# Mutating a minibinder against peptide deformylase

The site on this peptide deformylase, from a Planctomycetota bacterium, poses a mixed chemical problem: acidic side chains, nonpolar patches and exposed loop backbone lie side by side. The 75-residue binder meets them with helix 1, helix 3 and a C-terminal tail. Every structure and effect described here rests on computational prediction, not measurement.

Target: MDVVQYPGPVLRRGGKKVESFGPDLSRLAEQMLETMYSSKGVGLAAPQVGVELDLLVFNPSGDPEDRSGERVLVNPELLERKGKEFGEEGCLSFPGLYADVERAVTVAIRFQDLQGAVHEERLTDFVARIVQHEIDHLRGVLFVDRLSSVEKLRVRTRLLEMEERVPAPSRGQARA

Starting design: DEDDNSYRYAQMMARRVQRRFRNGRGLKSREEYRAYRQFRRYFRLFRRSKNKRARRRFYRLLFKAFTVLFGTPKF

Folding the sequences together gives this model.
Amino acid sequence: MDVVQYPGPVLRRGGKKVESFGPDLSRLAEQMLETMYSSKGVGLAAPQVGVELDLLVFNPSGDPEDRSGERVLVNPELLERKGKEFGEEGCLSFPGLYADVERAVTVAIRFQDLQGAVHEERLTDFVARIVQHEIDHLRGVLFVDRLSSVEKLRVRTRLLEMEERVPAPSRGQARA
Amino acid sequence: DEDDNSYRYAQMMARRVQRRFRNGRGLKSREEYRAYRQFRRYFRLFRRSKNKRARRRFYRLLFKAFTVLFGTPKF
Repeated sequence: MDVVQYPGPVLRRGGKKVESFGPDLSRLAEQMLETMYSSKGVGLAAPQVGVELDLLVFNPSGDPEDRSGERVLVNPELLERKGKEFGEEGCLSFPGLYADVERAVTVAIRFQDLQGAVHEERLTDFVARIVQHEIDHLRGVLFVDRLSSVEKLRVRTRLLEMEERVPAPSRGQARA
Repeated sequence: DEDDNSYRYAQMMARRVQRRFRNGRGLKSREEYRAYRQFRRYFRLFRRSKNKRARRRFYRLLFKAFTVLFGTPKF
């Protein structure tokens, strides 16, 4: 699958709740994991591949040869946030752009697995950062929306260049 | 297992570092070599820590070293 580049409109539409759990959802999640690995990412949200579903995948190692860290979260929700820490983030939809983003250090989340079973989990540090970033995508929120004023100024020229660049290789169509 | 997600993810990072840079192979700069040594040092300290605050500090340090080796992660 191709990764949607900023300012692709689907990135702002986000996702919708998944109500059907079956082979098609599992196939999508696997395709997203493969896309994540081939793009050398540690996380990916469905809007980043043009799919408007509340689905995210991640593997904190980013290593396709160590799939023990793979996670698939369906319909995730942040329940609690604790602590704050700045950390450098990049995004597969913003090639070459990195900035410091303040995130919660610990989060409590609720989500469903690919069979629809509900889980709750506490995540910390880097994994918490990944999940907060990916849940934002499901809400049409991009990491550049969360930058300090200083960081926004630092990256402003790069963002303007992305907004005016030639179309991406894959063609998205506006929905009627 | 249940309260040690950071331990599980530190182990994943360690396996990737070991696979990519076995016995120091594949390091391309002095900065990478320092980061490789720092990662191994902080990973050992992380594993030995009995204090949660210290474990979190060492986790952050080993993660910083990891990003020198593999770049800032793309989310």

Each design is made from the running best, initially the starting design. Mutated positions always belong to the binder, and the residues they contact belong to the target.

## Y59F, R60L and K74R

On helix 3, Y59 rests against target F126 and R60 forms a salt bridge with E85. In the tail, K74 touches L92 and pairs its backbone with that of V42. The design comes out level in the prediction and is not kept. F59 retains F126, L60 only grazes E85, and R74 adds Y98 and a hydrogen bond to the S39 backbone. These changes may be minor or may cancel.

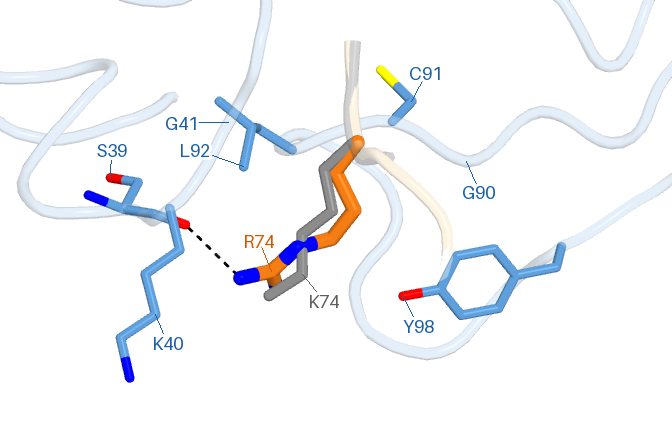
K74R near target S39, L92 and Y98, with the old side chain gray, the new one orange and the target's residues blue. Dashes in these pictures mark polar contacts in a single prediction; a bond that most other predictions lack is treated as absent in the text.

## R15Q and R56P

R15, on helix 1, pairs with target D66 and hydrogen-bonds to S68, while R56, on helix 3, pairs with D125. The prediction puts this design behind the start. Both salt bridges disappear, and proline may also disturb its helix, but the two mutations' effects cannot be separated.

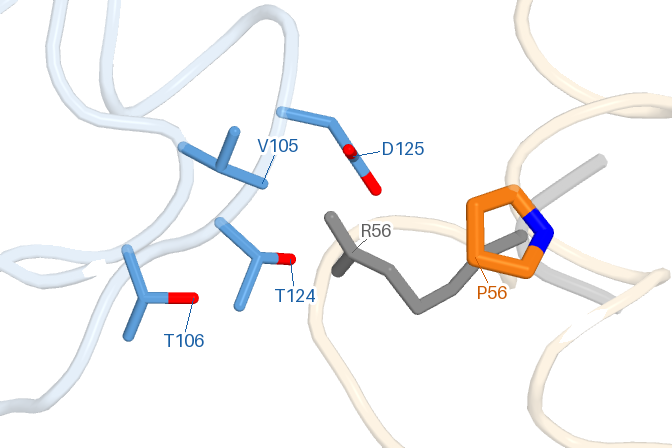
R56P beside target V105, T124 and D125.

## R8Y, M12Y and F75N

On helix 1, R8 hydrogen-bonds to the target's S68 backbone and M12 touches S61 and G69. The terminal F75 occupies a pocket formed by V42, E89, F126, R129, I130 and H133. This design comes out behind. Y8 has no stable partner, Y12 meets S61 and D66, and binder R16 and R19 lose their hold on D63. N75 makes backbone hydrogen bonds but packs only against H133. An underfilled pocket and a disturbed helix 1 are both plausible causes.

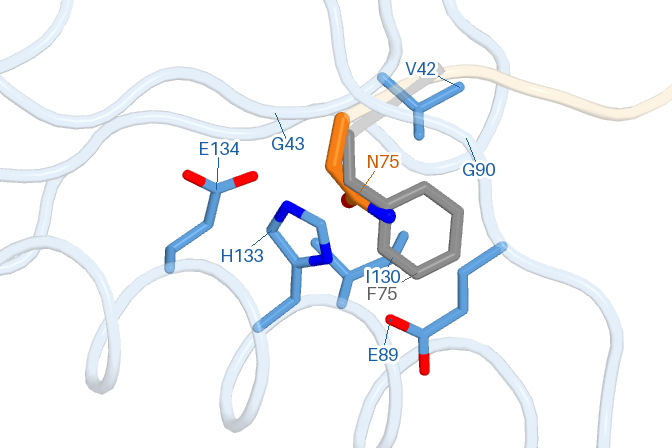
F75N among target V42, E89, I130 and H133.

## F75M

Here only F75 changes, which both occupies the pocket and hydrogen-bonds to the target's G90 backbone. The design comes out ahead and becomes the running best. M75 keeps E89, R129, I130 and H133, gives up V42 and F126, and adds a backbone hydrogen bond with L92. A flexible nonpolar chain may fill the pocket while letting the backbone settle against the target loop.

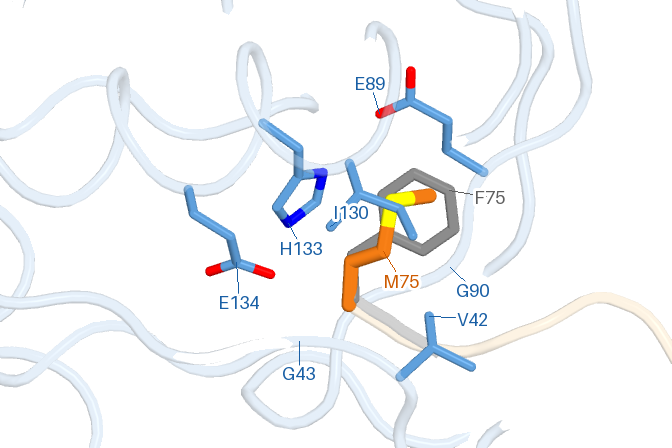
F75M among target E89, G90, I130 and H133.

## N5L, R16H and R60M

On helix 1, N5 grazes target R122 and L123, and R16 contacts D63 and the S61 backbone. R60 pairs with E85. The result falls behind the running best. L5 stays peripheral, H16 keeps the arginine's contacts, and M60 loses the salt bridge, although binder R56 picks up E85. The contacts do not clearly explain the setback.

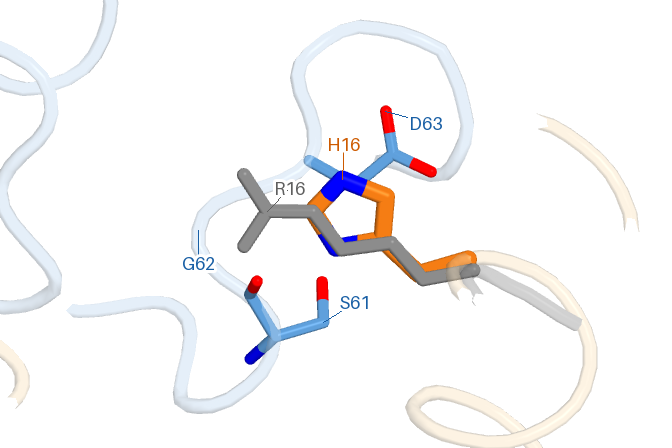
R16H beside target S61, G62 and D63.

## K74P and M75K

K74 pairs with the target's V42 backbone and touches L92, while M75 fills the pocket. This design comes out far behind in the prediction. The binder cannot be placed reliably, so its new contacts are unknown. Burying a charge in place of methionine is a likely cost, though this design alone cannot exclude an effect of the proline.

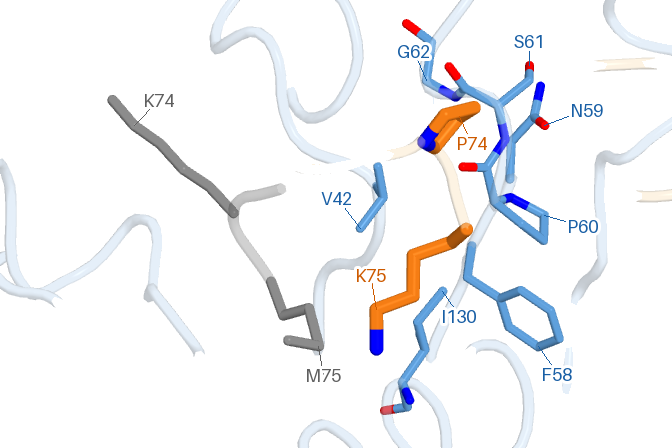
M75K and K74P, with the variant laid onto the earlier design's pose, near target V42, P60 and I130.

## F63L

F63, on helix 3, lies against target F126. The prediction is essentially unchanged, and phenylalanine stays. L63 reaches the same ring, suggesting that this nonpolar contact does not require an aromatic partner.

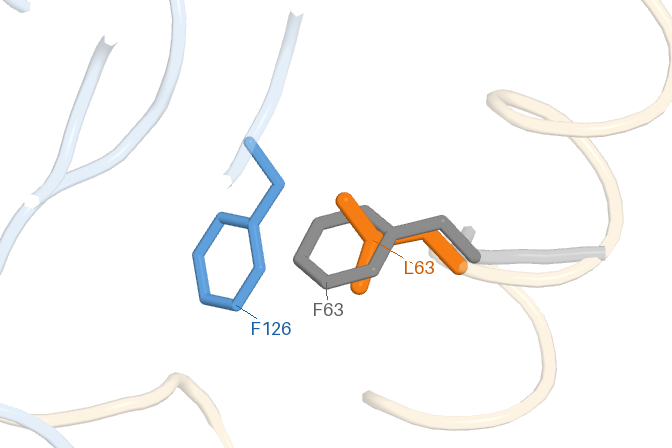
F63L beside target F126.

## T72K

In the tail, T72 hydrogen-bonds to target E88 and rests against E88 and Y98. The design ties with the running best and is set aside. K72 keeps the packing and forms a salt bridge with E88, perhaps worth little more than the hydrogen bond it replaces.

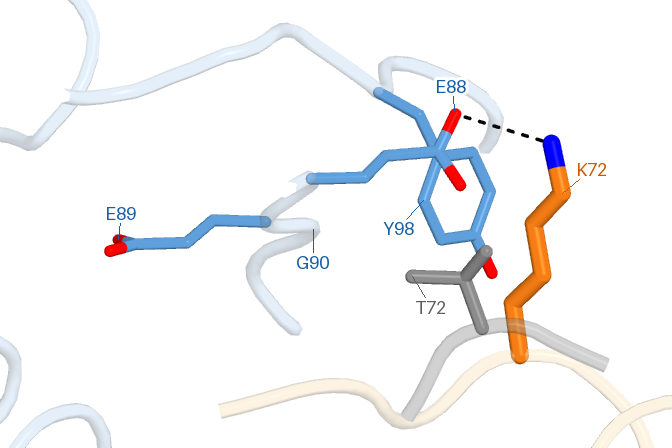
T72K near target E88 and Y98.

## K74R

K74, which contacts target L92 and the V42 backbone, now changes alone. Neither version comes out ahead, so lysine remains. R74 adds G90, Y98 and a hydrogen bond to the S39 backbone. The preserved V42 pairing may matter more than these extra contacts.

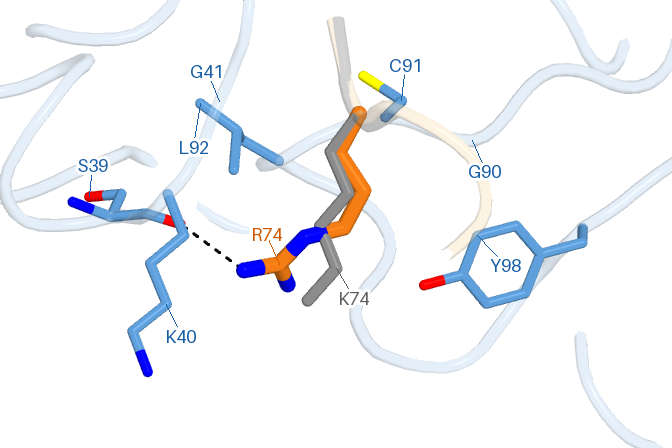
K74R near target S39, G90, L92 and Y98.

## R8T and R60N

R8 hydrogen-bonds to the S68 backbone but lies near the like charge of target R71, and R60 pairs with E85. The design comes out level and is not carried forward. T8 makes no lasting contact and N60 only brushes E85, which binder R56 takes over. That compensation, with relief of repulsion at position 8, could explain why both arginines seem dispensable.

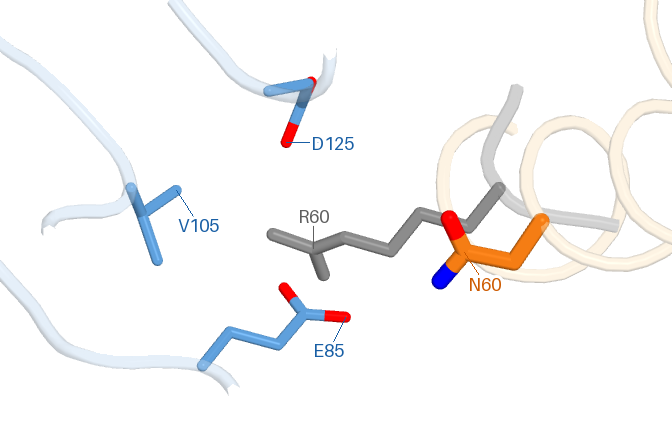
R60N near target E85, V105 and D125.

## R19Q

R19, on helix 1, forms a salt bridge with target D63 and touches E65. Glutamine leaves the design behind in the prediction. Q19 scarcely reaches D63, so this acidic loop appears to favor a long, positively charged side chain.

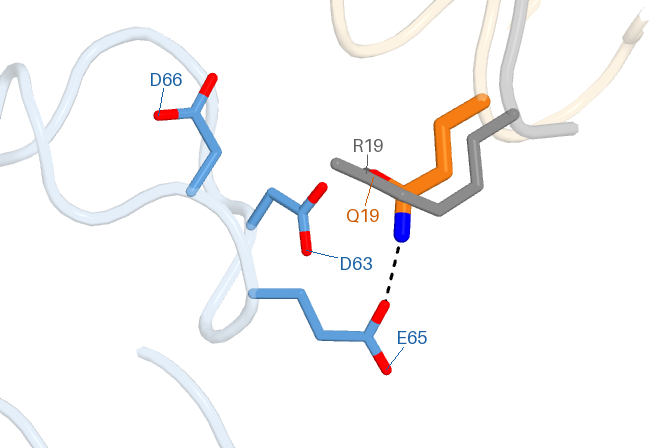
R19Q beside target D63, E65 and D66.

## N5S and F66R

Both original residues are marginal: N5 skims target R122 and L123, and F66, on helix 3, skims S61. The design comes out far ahead, and both mutations enter the running best. S5 nestles against L123 and V127 and hydrogen-bonds to the backbone and side chain of T124, whereas R66 has no stable partner. Along helix 1, Y9 moves from target V127 to F126, M12 gains P60 and M13 gains S61. The smaller serine may let the helix seat more closely, but neither mutation is tested alone.

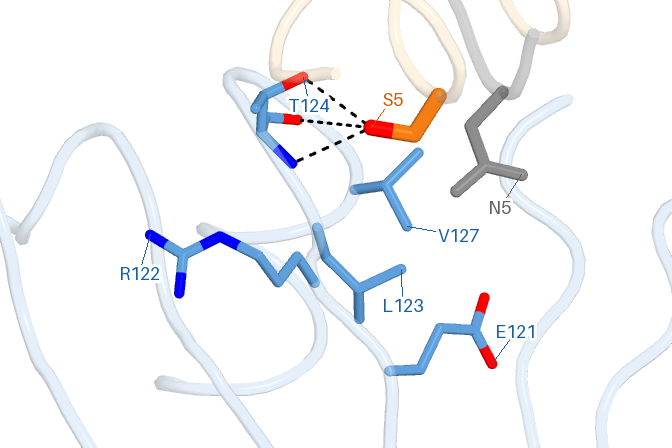
N5S near target L123, T124 and V127.

## T72L and K74P

T72 contacts target E88 and Y98. K74 now touches K40 and L92 and hydrogen-bonds to the S39 and V42 backbones. The prediction shows no real change, and the running best stands. L72 keeps both neighbors, trading the E88 hydrogen bond for one from its backbone to Y98. P74 touches G41, C91 and L92 and preserves the V42 pairing, while binder M75 loses its L92 bond. Tolerance of proline here points to M75K as the likelier problem in the earlier pair.

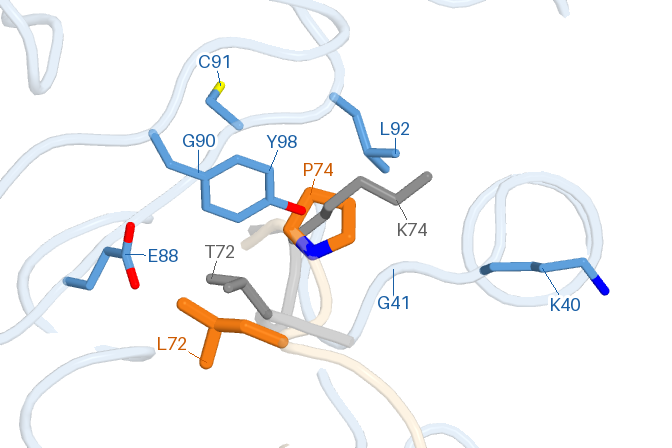
K74P and T72L near target G41, E88, C91, L92 and Y98.

## E2D, S6T and T72K

Near the N-terminus, E2 pairs with target K82 and hydrogen-bonds through its backbone to T124. S6, on helix 1, hydrogen-bonds to T124 and D125, and T72 to E88. This combination comes out ahead and becomes the running best. D2 disengages, T6 adds packing on D125 and a backbone hydrogen bond to T124, and K72 pairs with E88. Binder M75 also gains F126. Since T72K alone makes no difference in an earlier background, S6T is a plausible contributor, though it is not isolated.

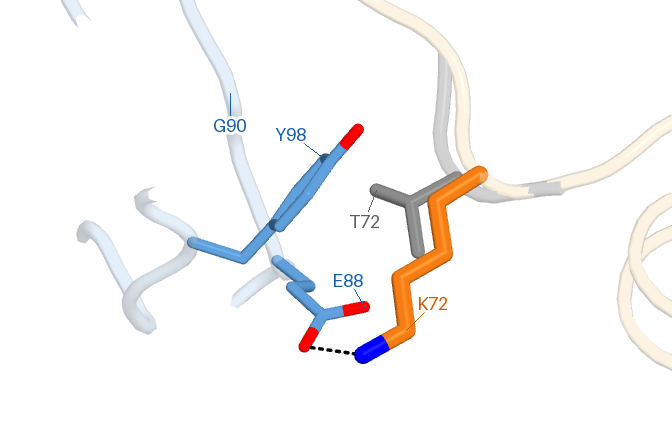
T72K beside target E88, G90 and Y98.

## R15L and R56I

R15 engages target D66 and S68, and R56 now bridges E85 and D125. The prediction places this design far behind, and it is dropped. L15 loses steady contact, I56 meets V105 and T124 instead of the acids, and binder S5 shifts from L123 and T124 to E121. As with R15Q and R56P, lost salt bridges are the likely cause, with each position's share unresolved.

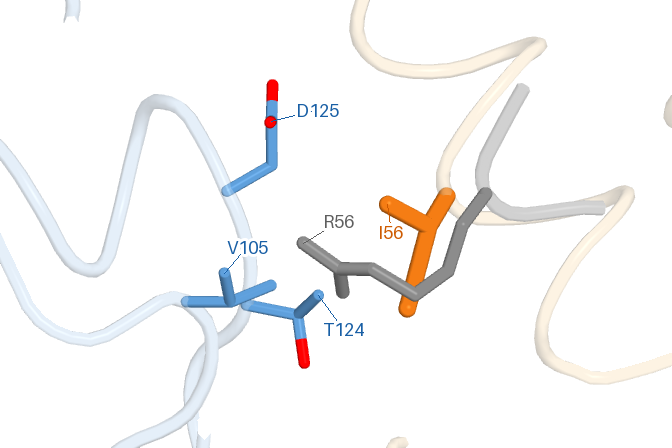
R56I near target V105, T124 and D125, with the old binder laid onto the new pose.

## The final design and what the target favors

The overall best carries E2D, N5S, S6T, F66R, T72K and F75M. It comes out far ahead of the start, with a confidently predicted interface.

Final design: DDDDSTYRYAQMMARRVQRRFRNGRGLKSREEYRAYRQFRRYFRLFRRSKNKRARRRFYRLLFKARTVLFGKPKM

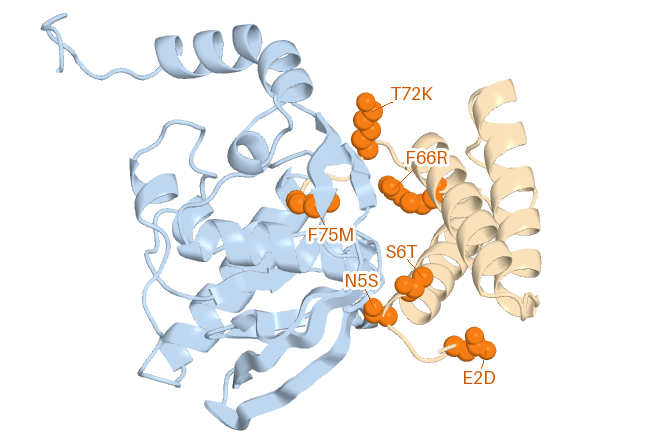
The final complex, with the target pale blue, the binder pale orange and side chains that differ from the start as orange spheres.

The predictions favor a tail that pairs its backbone with target V42, G90 and L92 and places a flexible nonpolar residue, methionine, at position 75. They favor designs with small hydroxyl-bearing residues at binder positions 5 and 6, beside target T124, and nonpolar packing from positions 9 and 63 against F126. Arginine is preferred at position 19, facing target D63, and at 15 and 56, judged together, facing D66, E85 and D125.

Binder positions 8, 59, 60, 72 and 74 tolerate some variation, and extra contacts there need not improve the prediction. The changes to avoid are removing the charge at 19 or at 15 and 56 together and, probably, placing a polar or charged side chain at 75.